# A nanobody against the NrdR ATP-cone domain

The target is the ATP-cone domain of the transcriptional repressor NrdR from Geobacter sulfurreducens.

Target sequence: PLVLKKDGRREPFDRLKLIAGIQKACEKRQVSRETIERLVDRLEARLPELGEKEVPSTTIGEWVMTELHDIDEVAYVRFASVYRSFKDVNE

Starting nanobody, numbered sequentially along the chain: QVQLQESGGGLVQPGGSLRLSCAASGSISSAKEVGWYRQAPGKQREPVAISIKYGSDRYAEPVKGRFTISRDNAQNKVYLQMNSLKPEDTAVYYCWLRFSIFRPDSWGQGTQVTVSS

Folding the sequences together gives this model.
């Protein structure tokens, strides 16, 4: 399914971009690239399970945050910081 | 695994309300997602409402504005408040939890909701 960005654009799911964002949050943490890739694989597989044609990017961010919270609290905080930037201003 | 038991289903007239409750046999505080699915006769099971821990609640388009999901971690319960019910909402409603994307989901037995004059 397509990813609905906060500005209304629809884009294909970009696995490499998500991995890069999570890797940045995990800089200098003991979280392997393999762990990050497995997480993204499972999230990507979940997209069709919702049965929706579009998935908001904010929902994907929320999924990442729930998983990072269990993996590494510092990475979670760092990712939440980036996620807030993506979530940006309410109207 | 955590076992789920729904209650609160029944027969209701169009425009009416029901509150579904889902009791879990153990702690739900660590569940990353909680939700409700429904299955009408001859159709596939479909999501109705999903709440993401640390995140937002999502609703299927036909129920937005009418249904509200909530959870009570202290009581290990998940609720679905259903207002302005329509005949199209007739289905078996299933409680659902996800503790991890790496583990199987937990499902309830289902409760029948029938909306008919």
């Amino acid at each position: 399914p397509l990813v609905l960005k906060k500005d209304g654009r629809r884009e294909p799911f970009d696995r490499l971009k998500l991995i890069a964002g999570i890797q940045k949050a995990c800089e200098k943490r003991q979280v392997s690239r393999e762990t990050i890739e497995r997480l993204v694989d499972r999230l990507e597989a979940r997209l069709p399970e919702l049965g929706e044609k579009e998935v908001p990017s904010t929902t994907i961010g929320e999924w990442v945050m729930t998983e990072l919270h269990d993996i590494d609290e510092v990475a979670y905080v760092r990712f939440a910081s980036v996620y807030r930037s993506f979530k940006d201003v309410n109207e | 695994q955590v076992q789920l038991q729904e209650s609160g289903g029944g027969l209701v007239q169009p425009g009416g309300s029901l509150r579904l409750s889902c009791a879990a046999s153990g702690s739900i505080s660590s569940a990353k997602e909680v939700g409700w699915y429904r299955q009408a006769p001859g159709k596939q099971r479909e999501p109705v409402a999903i709440s993401i821990k640390y995140g937002s609640d999502r609703y299927a388009e036909p129920v937005k504005g009418r249904f509200t999901i909530s959870r009570d971690n202290a009581q290990n319960k998940v609720y679905l408040q259903m207002n302005s019910l329509k005949p199209e909402d007739t289905a078996v409603y299933y409680c659902w939890l996800r503790f991890s994307i790496f583990r199987p989901d937990s499902w309830g037995q289902g409760t029948q909701v029938t909306v008919s004059s």

All structures here are computer models, and every effect on binding is predicted from them rather than measured.

## CDR2 and its neighbouring loops

The first variant has arginine in place of Gly55 (CDR2) and lysine in place of Ser100 (CDR3), and predicted binding is reduced. The original residues only graze the target's Glu62 and Glu67, respectively. Positive side chains might seem suited to those acids, but the model cannot place this variant reliably. The starting design remains the working design.

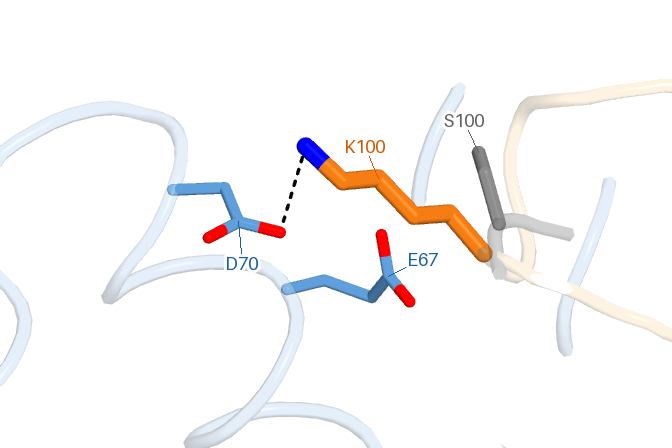
Lysine in place of Ser100 near target Glu67 and Asp70, with the old side chain gray, the new one orange and target residues blue. These views use one predicted model apiece and draw its polar contacts as dashes; the text counts only contacts that most of the models share.

With lysine in place of both Gly55 and Arg98 (CDR3), predicted affinity decreases. Arg98 forms a salt bridge with target Glu49 and lies against target Arg46 despite their like charges. Lysine keeps the charge but lacks the flat guanidinium group that can stack on another arginine. The pose is uncertain, and either swap could be responsible.

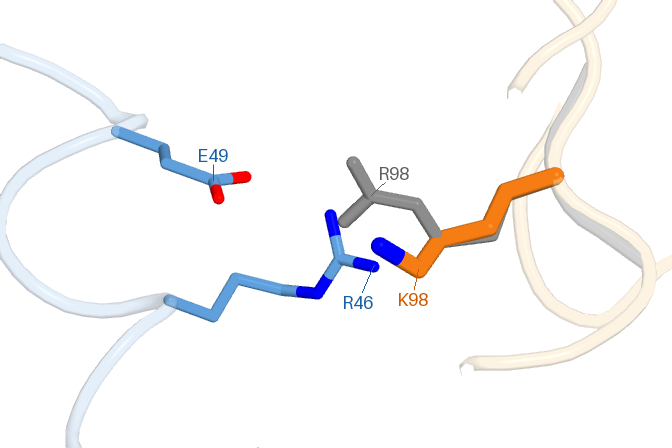
Lysine in place of Arg98, laid onto the earlier pose beside target Arg46 and Glu49.

Asparagine in place of Arg58, in CDR2, gives a predicted loss. In the working design, this arginine makes a salt bridge with target Glu52 and rests on Thr59. A short, neutral amide cannot form that bridge, which may matter in this arrangement, though no dependable pose shows what it does instead.

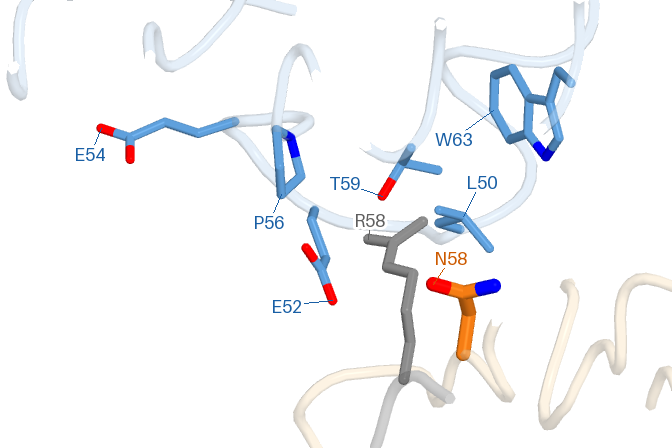
Asparagine in place of Arg58, with target residues including Glu52 and Thr59.

A variant with aspartate in place of Arg58 is predicted to bind more weakly. Its placement is unresolved, but a negative charge where the partner of target Glu52 used to be could turn attraction into repulsion.

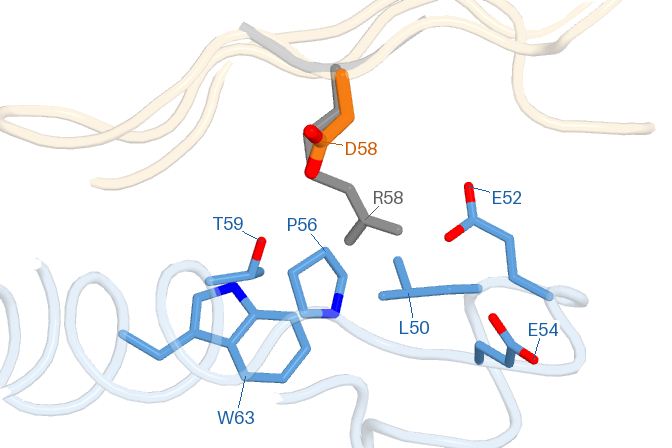
Aspartate in place of Arg58, laid onto the earlier pose near target Glu52 and Thr59.

Serine in place of Gly55 weakens the modelled interaction. The glycine's faint contact with target Glu62 does not explain this, and the variant has no trustworthy pose. Since even a small side chain fares poorly, the loop may need backbone angles that glycine adopts most easily.

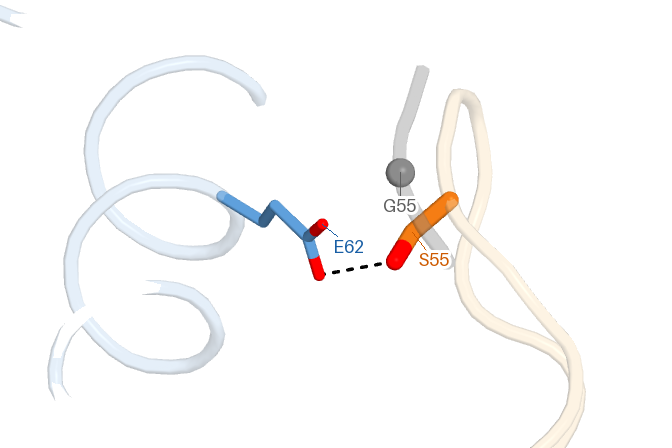
Serine in place of Gly55, near target Glu62.

In CDR1, arginine in place of Glu33 reduces predicted binding. The glutamate only brushes target Arg46 and Trp63. The new side chain's position is uncertain, but its positive charge may be unwelcome so near Arg46.

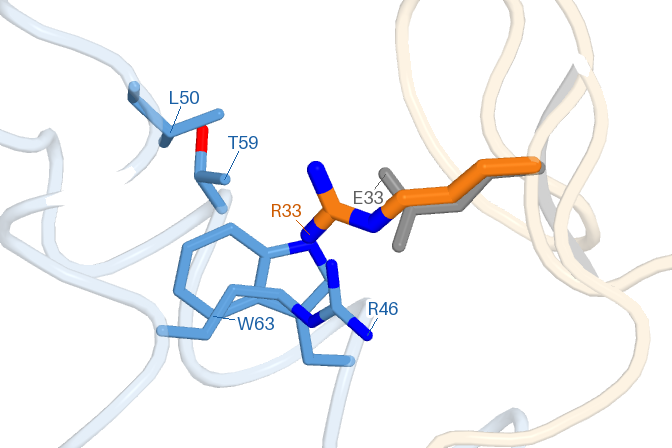
Arginine in place of Glu33, laid onto the earlier pose near target Arg46 and Trp63.

Threonine in place of Ser56, together with asparagine in place of Arg58, lowers predicted affinity. Ser56 hydrogen-bonds to target Glu62 through both backbone and side chain. Threonine keeps the hydroxyl and adds a methyl group, but the model gives no reliable view of its fit. The asparagine is already a predicted loss on this design, so threonine's share is unknown.

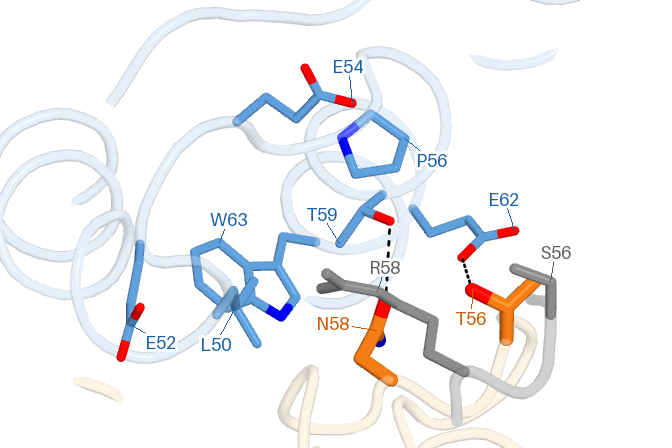
Threonine in place of Ser56 and asparagine in place of Arg58, with target Glu52, Thr59 and Glu62 among the residues drawn.

## The interface around target Arg46 and Thr59

Lysine in place of Arg98 with arginine in place of Ile101 brings a predicted loss. Ile101, in CDR3, nestles against target Arg42, Leu43 and Glu67, and its backbone hydrogen-bonds to Arg42. An arginine would bring charge into a partly hydrophobic site bordered by target arginines. That is a plausible cost, but the pose is doubtful and the two swaps cannot be separated.

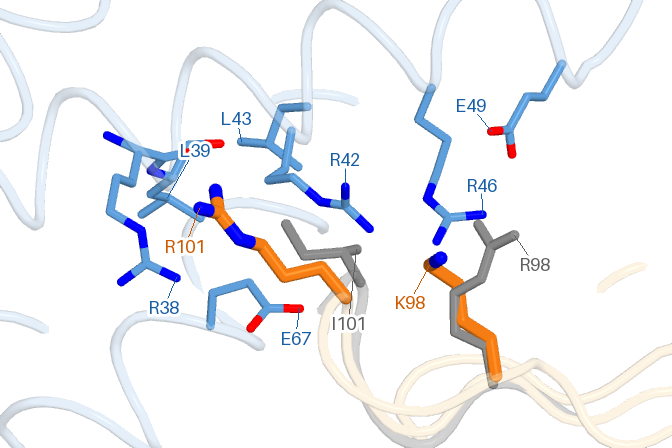
Arginine in place of Ile101 and lysine in place of Arg98, laid onto the earlier pose near target Arg42, Leu43, Arg46 and Glu49.

With glutamine in place of Arg58, the modelled interaction gets weaker. Glutamine reaches further than asparagine but is also uncharged. Although its contacts are unresolved, the result suggests that the working design, as it stands, leans on the salt bridge to target Glu52.

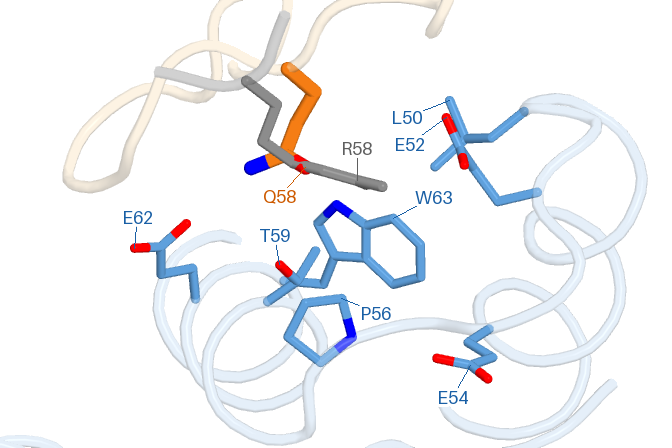
Glutamine in place of Arg58, near target Glu52, Thr59 and Glu62.

Serine in place of Tyr54 (CDR2) and aspartate in place of Arg98 reduce predicted binding. The tyrosine ring lies on target Thr66 and His69, a surface serine is too small to cover. Aspartate might attract target Arg46, but it gives up the bridge to Glu49 and could repel that acid. The model settles on no clear arrangement.

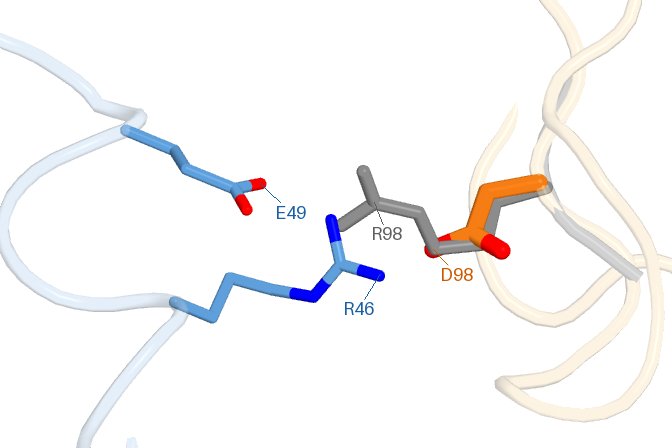
Aspartate in place of Arg98, laid onto the earlier pose beside target Arg46 and Glu49.

Predicted affinity decreases with lysine in place of Tyr54 and glutamate in place of Arg98. Again the ring over target Thr66 and His69 is gone, and an acid replaces the partner of Glu49. Either could account for the result, and the pose is too uncertain to help.

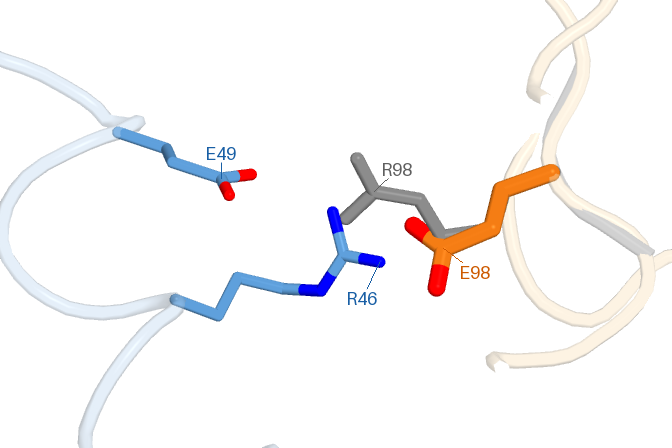
Glutamate in place of Arg98, laid onto the earlier pose beside target Arg46 and Glu49.

## Along the target's helices

Tryptophan in place of Phe102, in CDR3, leaves predicted binding essentially unchanged. The phenylalanine sits against target Arg38 and Arg42, whose long side chains suit an aromatic face. A larger ring may do the same job, but its placement is unreliable, and the working design keeps phenylalanine.

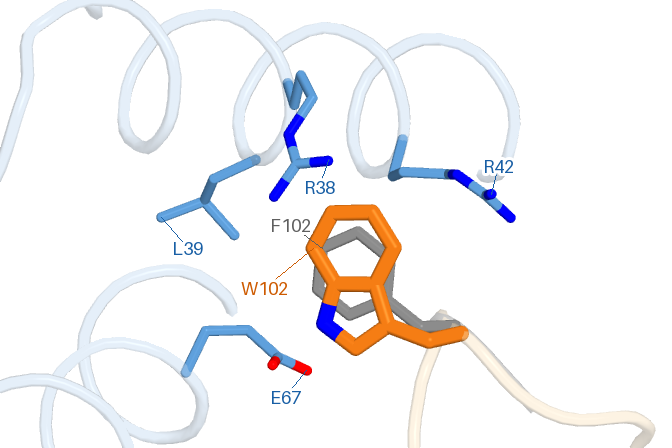
Tryptophan in place of Phe102, near target Arg38, Leu39 and Arg42.

The variant with isoleucine in place of Ser100 is predicted to bind more weakly. Serine makes only glancing contact with target Glu67, which explains little, and isoleucine's contacts are unresolved. Taken with the earlier lysine variant, this may mean that larger side chains fit poorly here.

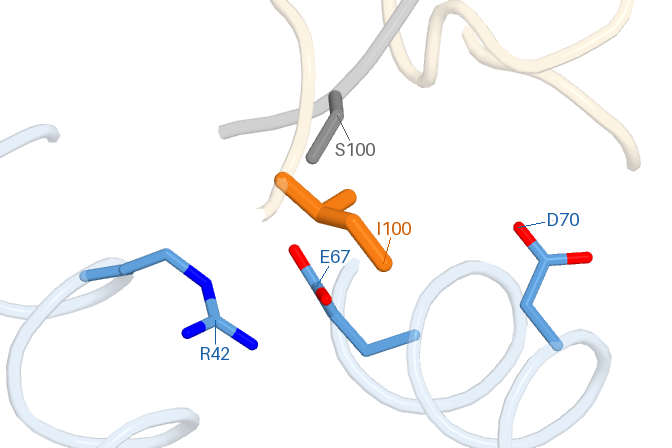
Isoleucine in place of Ser100, near target Arg42, Glu67 and Asp70.

With phenylalanine in place of Tyr54, predicted affinity is about the same. The ring still covers target Thr66 and His69 and now also meets Tyr76. The hydroxyl therefore seems dispensable, but the swap is not carried forward.

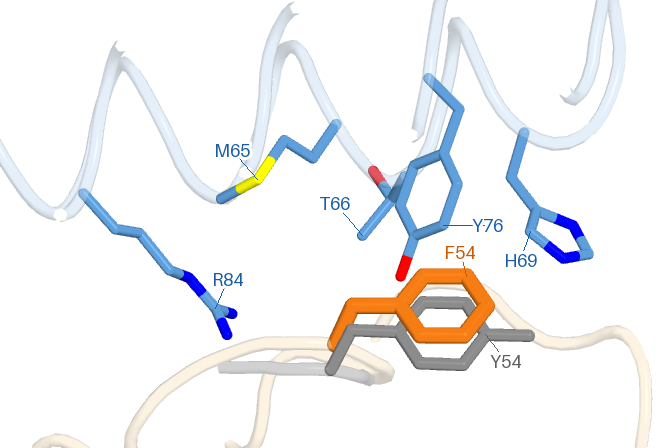
Phenylalanine in place of Tyr54, with target Thr66, His69 and Tyr76.

Tyrosine in place of Glu33 and asparagine in place of Asp105 (CDR3) produce a large predicted gain. Where the glutamate hardly reached the target, tyrosine packs against Trp63, Thr66 and Glu67, and hydrogen-bonds to Glu67 and the backbone of Trp63. A ring with a polar tip suits this mixed surface. Position 105 trades a faint contact with target Arg46 for one with Glu49.

Elsewhere, the binder's Ile52 gains contact with target Thr66, while its Ile101 meets Trp63 and forms a backbone hydrogen bond to Arg46. Both swaps also remove negative charge facing a target surface rich in glutamates. The tyrosine makes the more visible contribution, but neither swap is tested alone. Both enter the working design.

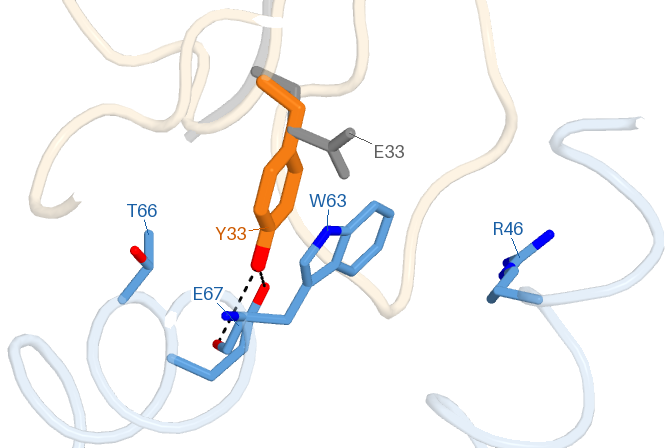
Tyrosine in place of Glu33, with target Arg46, Trp63, Thr66 and Glu67.

On this working design, tyrosine in place of Arg98 sharply reduces predicted binding. A ring could lie against target Arg46, but it cannot replace the salt bridge to Glu49. Though the pose is uncertain, this single swap shows the arginine's importance to the prediction. Since the lysine variants also lose, its shape may count as well as its charge.

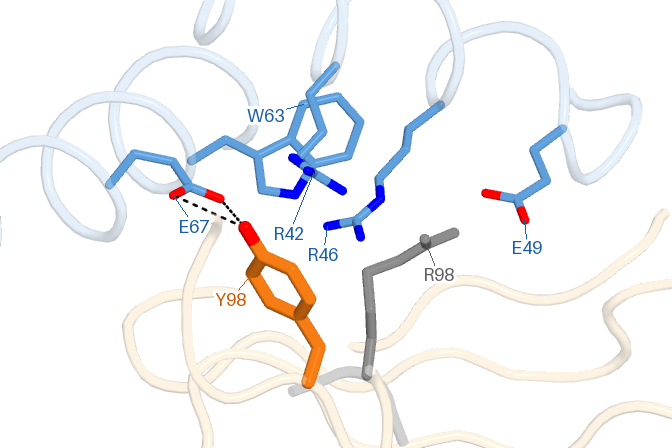
Tyrosine in place of Arg98, laid onto the earlier pose near target Arg46 and Glu49.

Asparagine in place of Arg58, now alongside Tyr33 and Asn105, greatly increases predicted affinity. In the working design the arginine no longer pairs with target Glu52. It bridges to Glu62 and packs against and hydrogen-bonds to Thr58 and Thr59. Asparagine hydrogen-bonds to Thr59 and Glu62 with a much shorter side chain. Meanwhile, the binder's Trp96 gains contact with target Trp63, and its Asn105 hydrogen-bonds to Glu49.

The same swap is a predicted loss on the starting design. One reading is that, with the interface reorganized and the Glu52 bridge already gone, a compact amide lets the surfaces settle closer. The swap is kept.

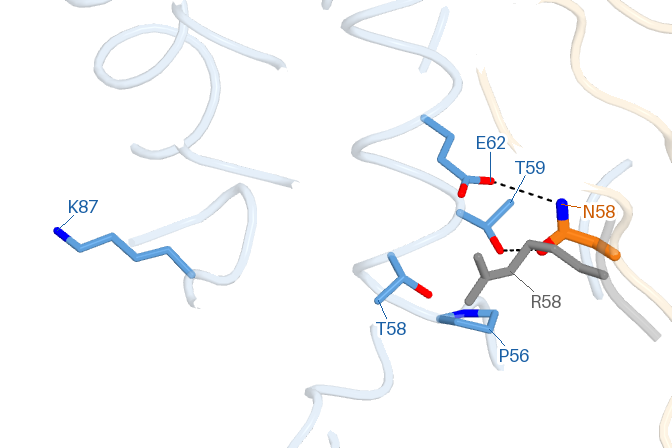
Asparagine in place of Arg58, with target Thr58, Thr59 and Glu62.

## What the target asks of a binder

The best design carries Tyr33, Asn58 and Asn105. Its interface is modelled with confidence, and it is predicted to bind far more tightly than the starting nanobody.

Final sequence: QVQLQESGGGLVQPGGSLRLSCAASGSISSAKYVGWYRQAPGKQREPVAISIKYGSDNYAEPVKGRFTISRDNAQNKVYLQMNSLKPEDTAVYYCWLRFSIFRPNSWGQGTQVTVSS

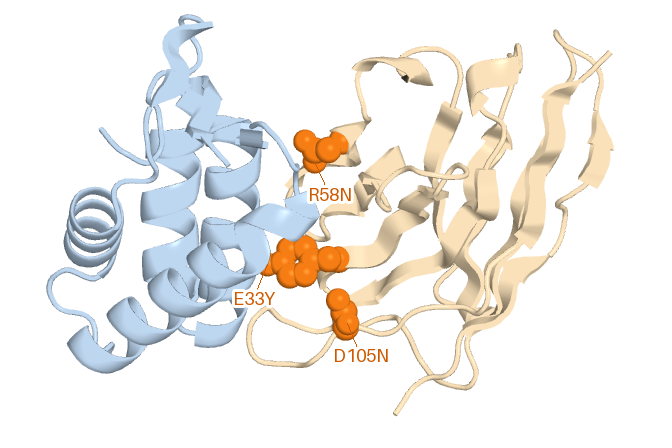
The whole final complex, with the target pale blue, the binder pale orange and side chains that differ from the start as orange spheres.

The predictions favor a binder that covers target Trp63 and Thr66 with aromatic and aliphatic side chains. Tyr33 and Ile52 contact both, while Trp96 and Ile101 add to the packing on Trp63. Ile101 and Phe102 extend the interface over target Leu39 and Arg42. Position 54 appears to want a ring against Thr66 and His69, either tyrosine or phenylalanine.

Around this core, the models favor specific partners for the target's acids. The binder's Lys32 pairs with Glu67 and Asp70, Arg98 and Asn105 engage Glu49, and Ser56 and Asn58 hydrogen-bond to Glu62. Asparagine at 58 is favored only with Tyr33 and Asn105 present, so a rejected swap can be worth revisiting once the interface changes.

The predictions argue against replacing Arg98, enlarging Gly55 or Ser100, or putting arginine at 33, and against aspartate at 58 in the starting design. These warnings rest on uncertain poses and partly on paired swaps. Simply adding positive charge brings no predicted gain, whereas the favored design combines close packing with well-placed neutral hydrogen-bonding groups.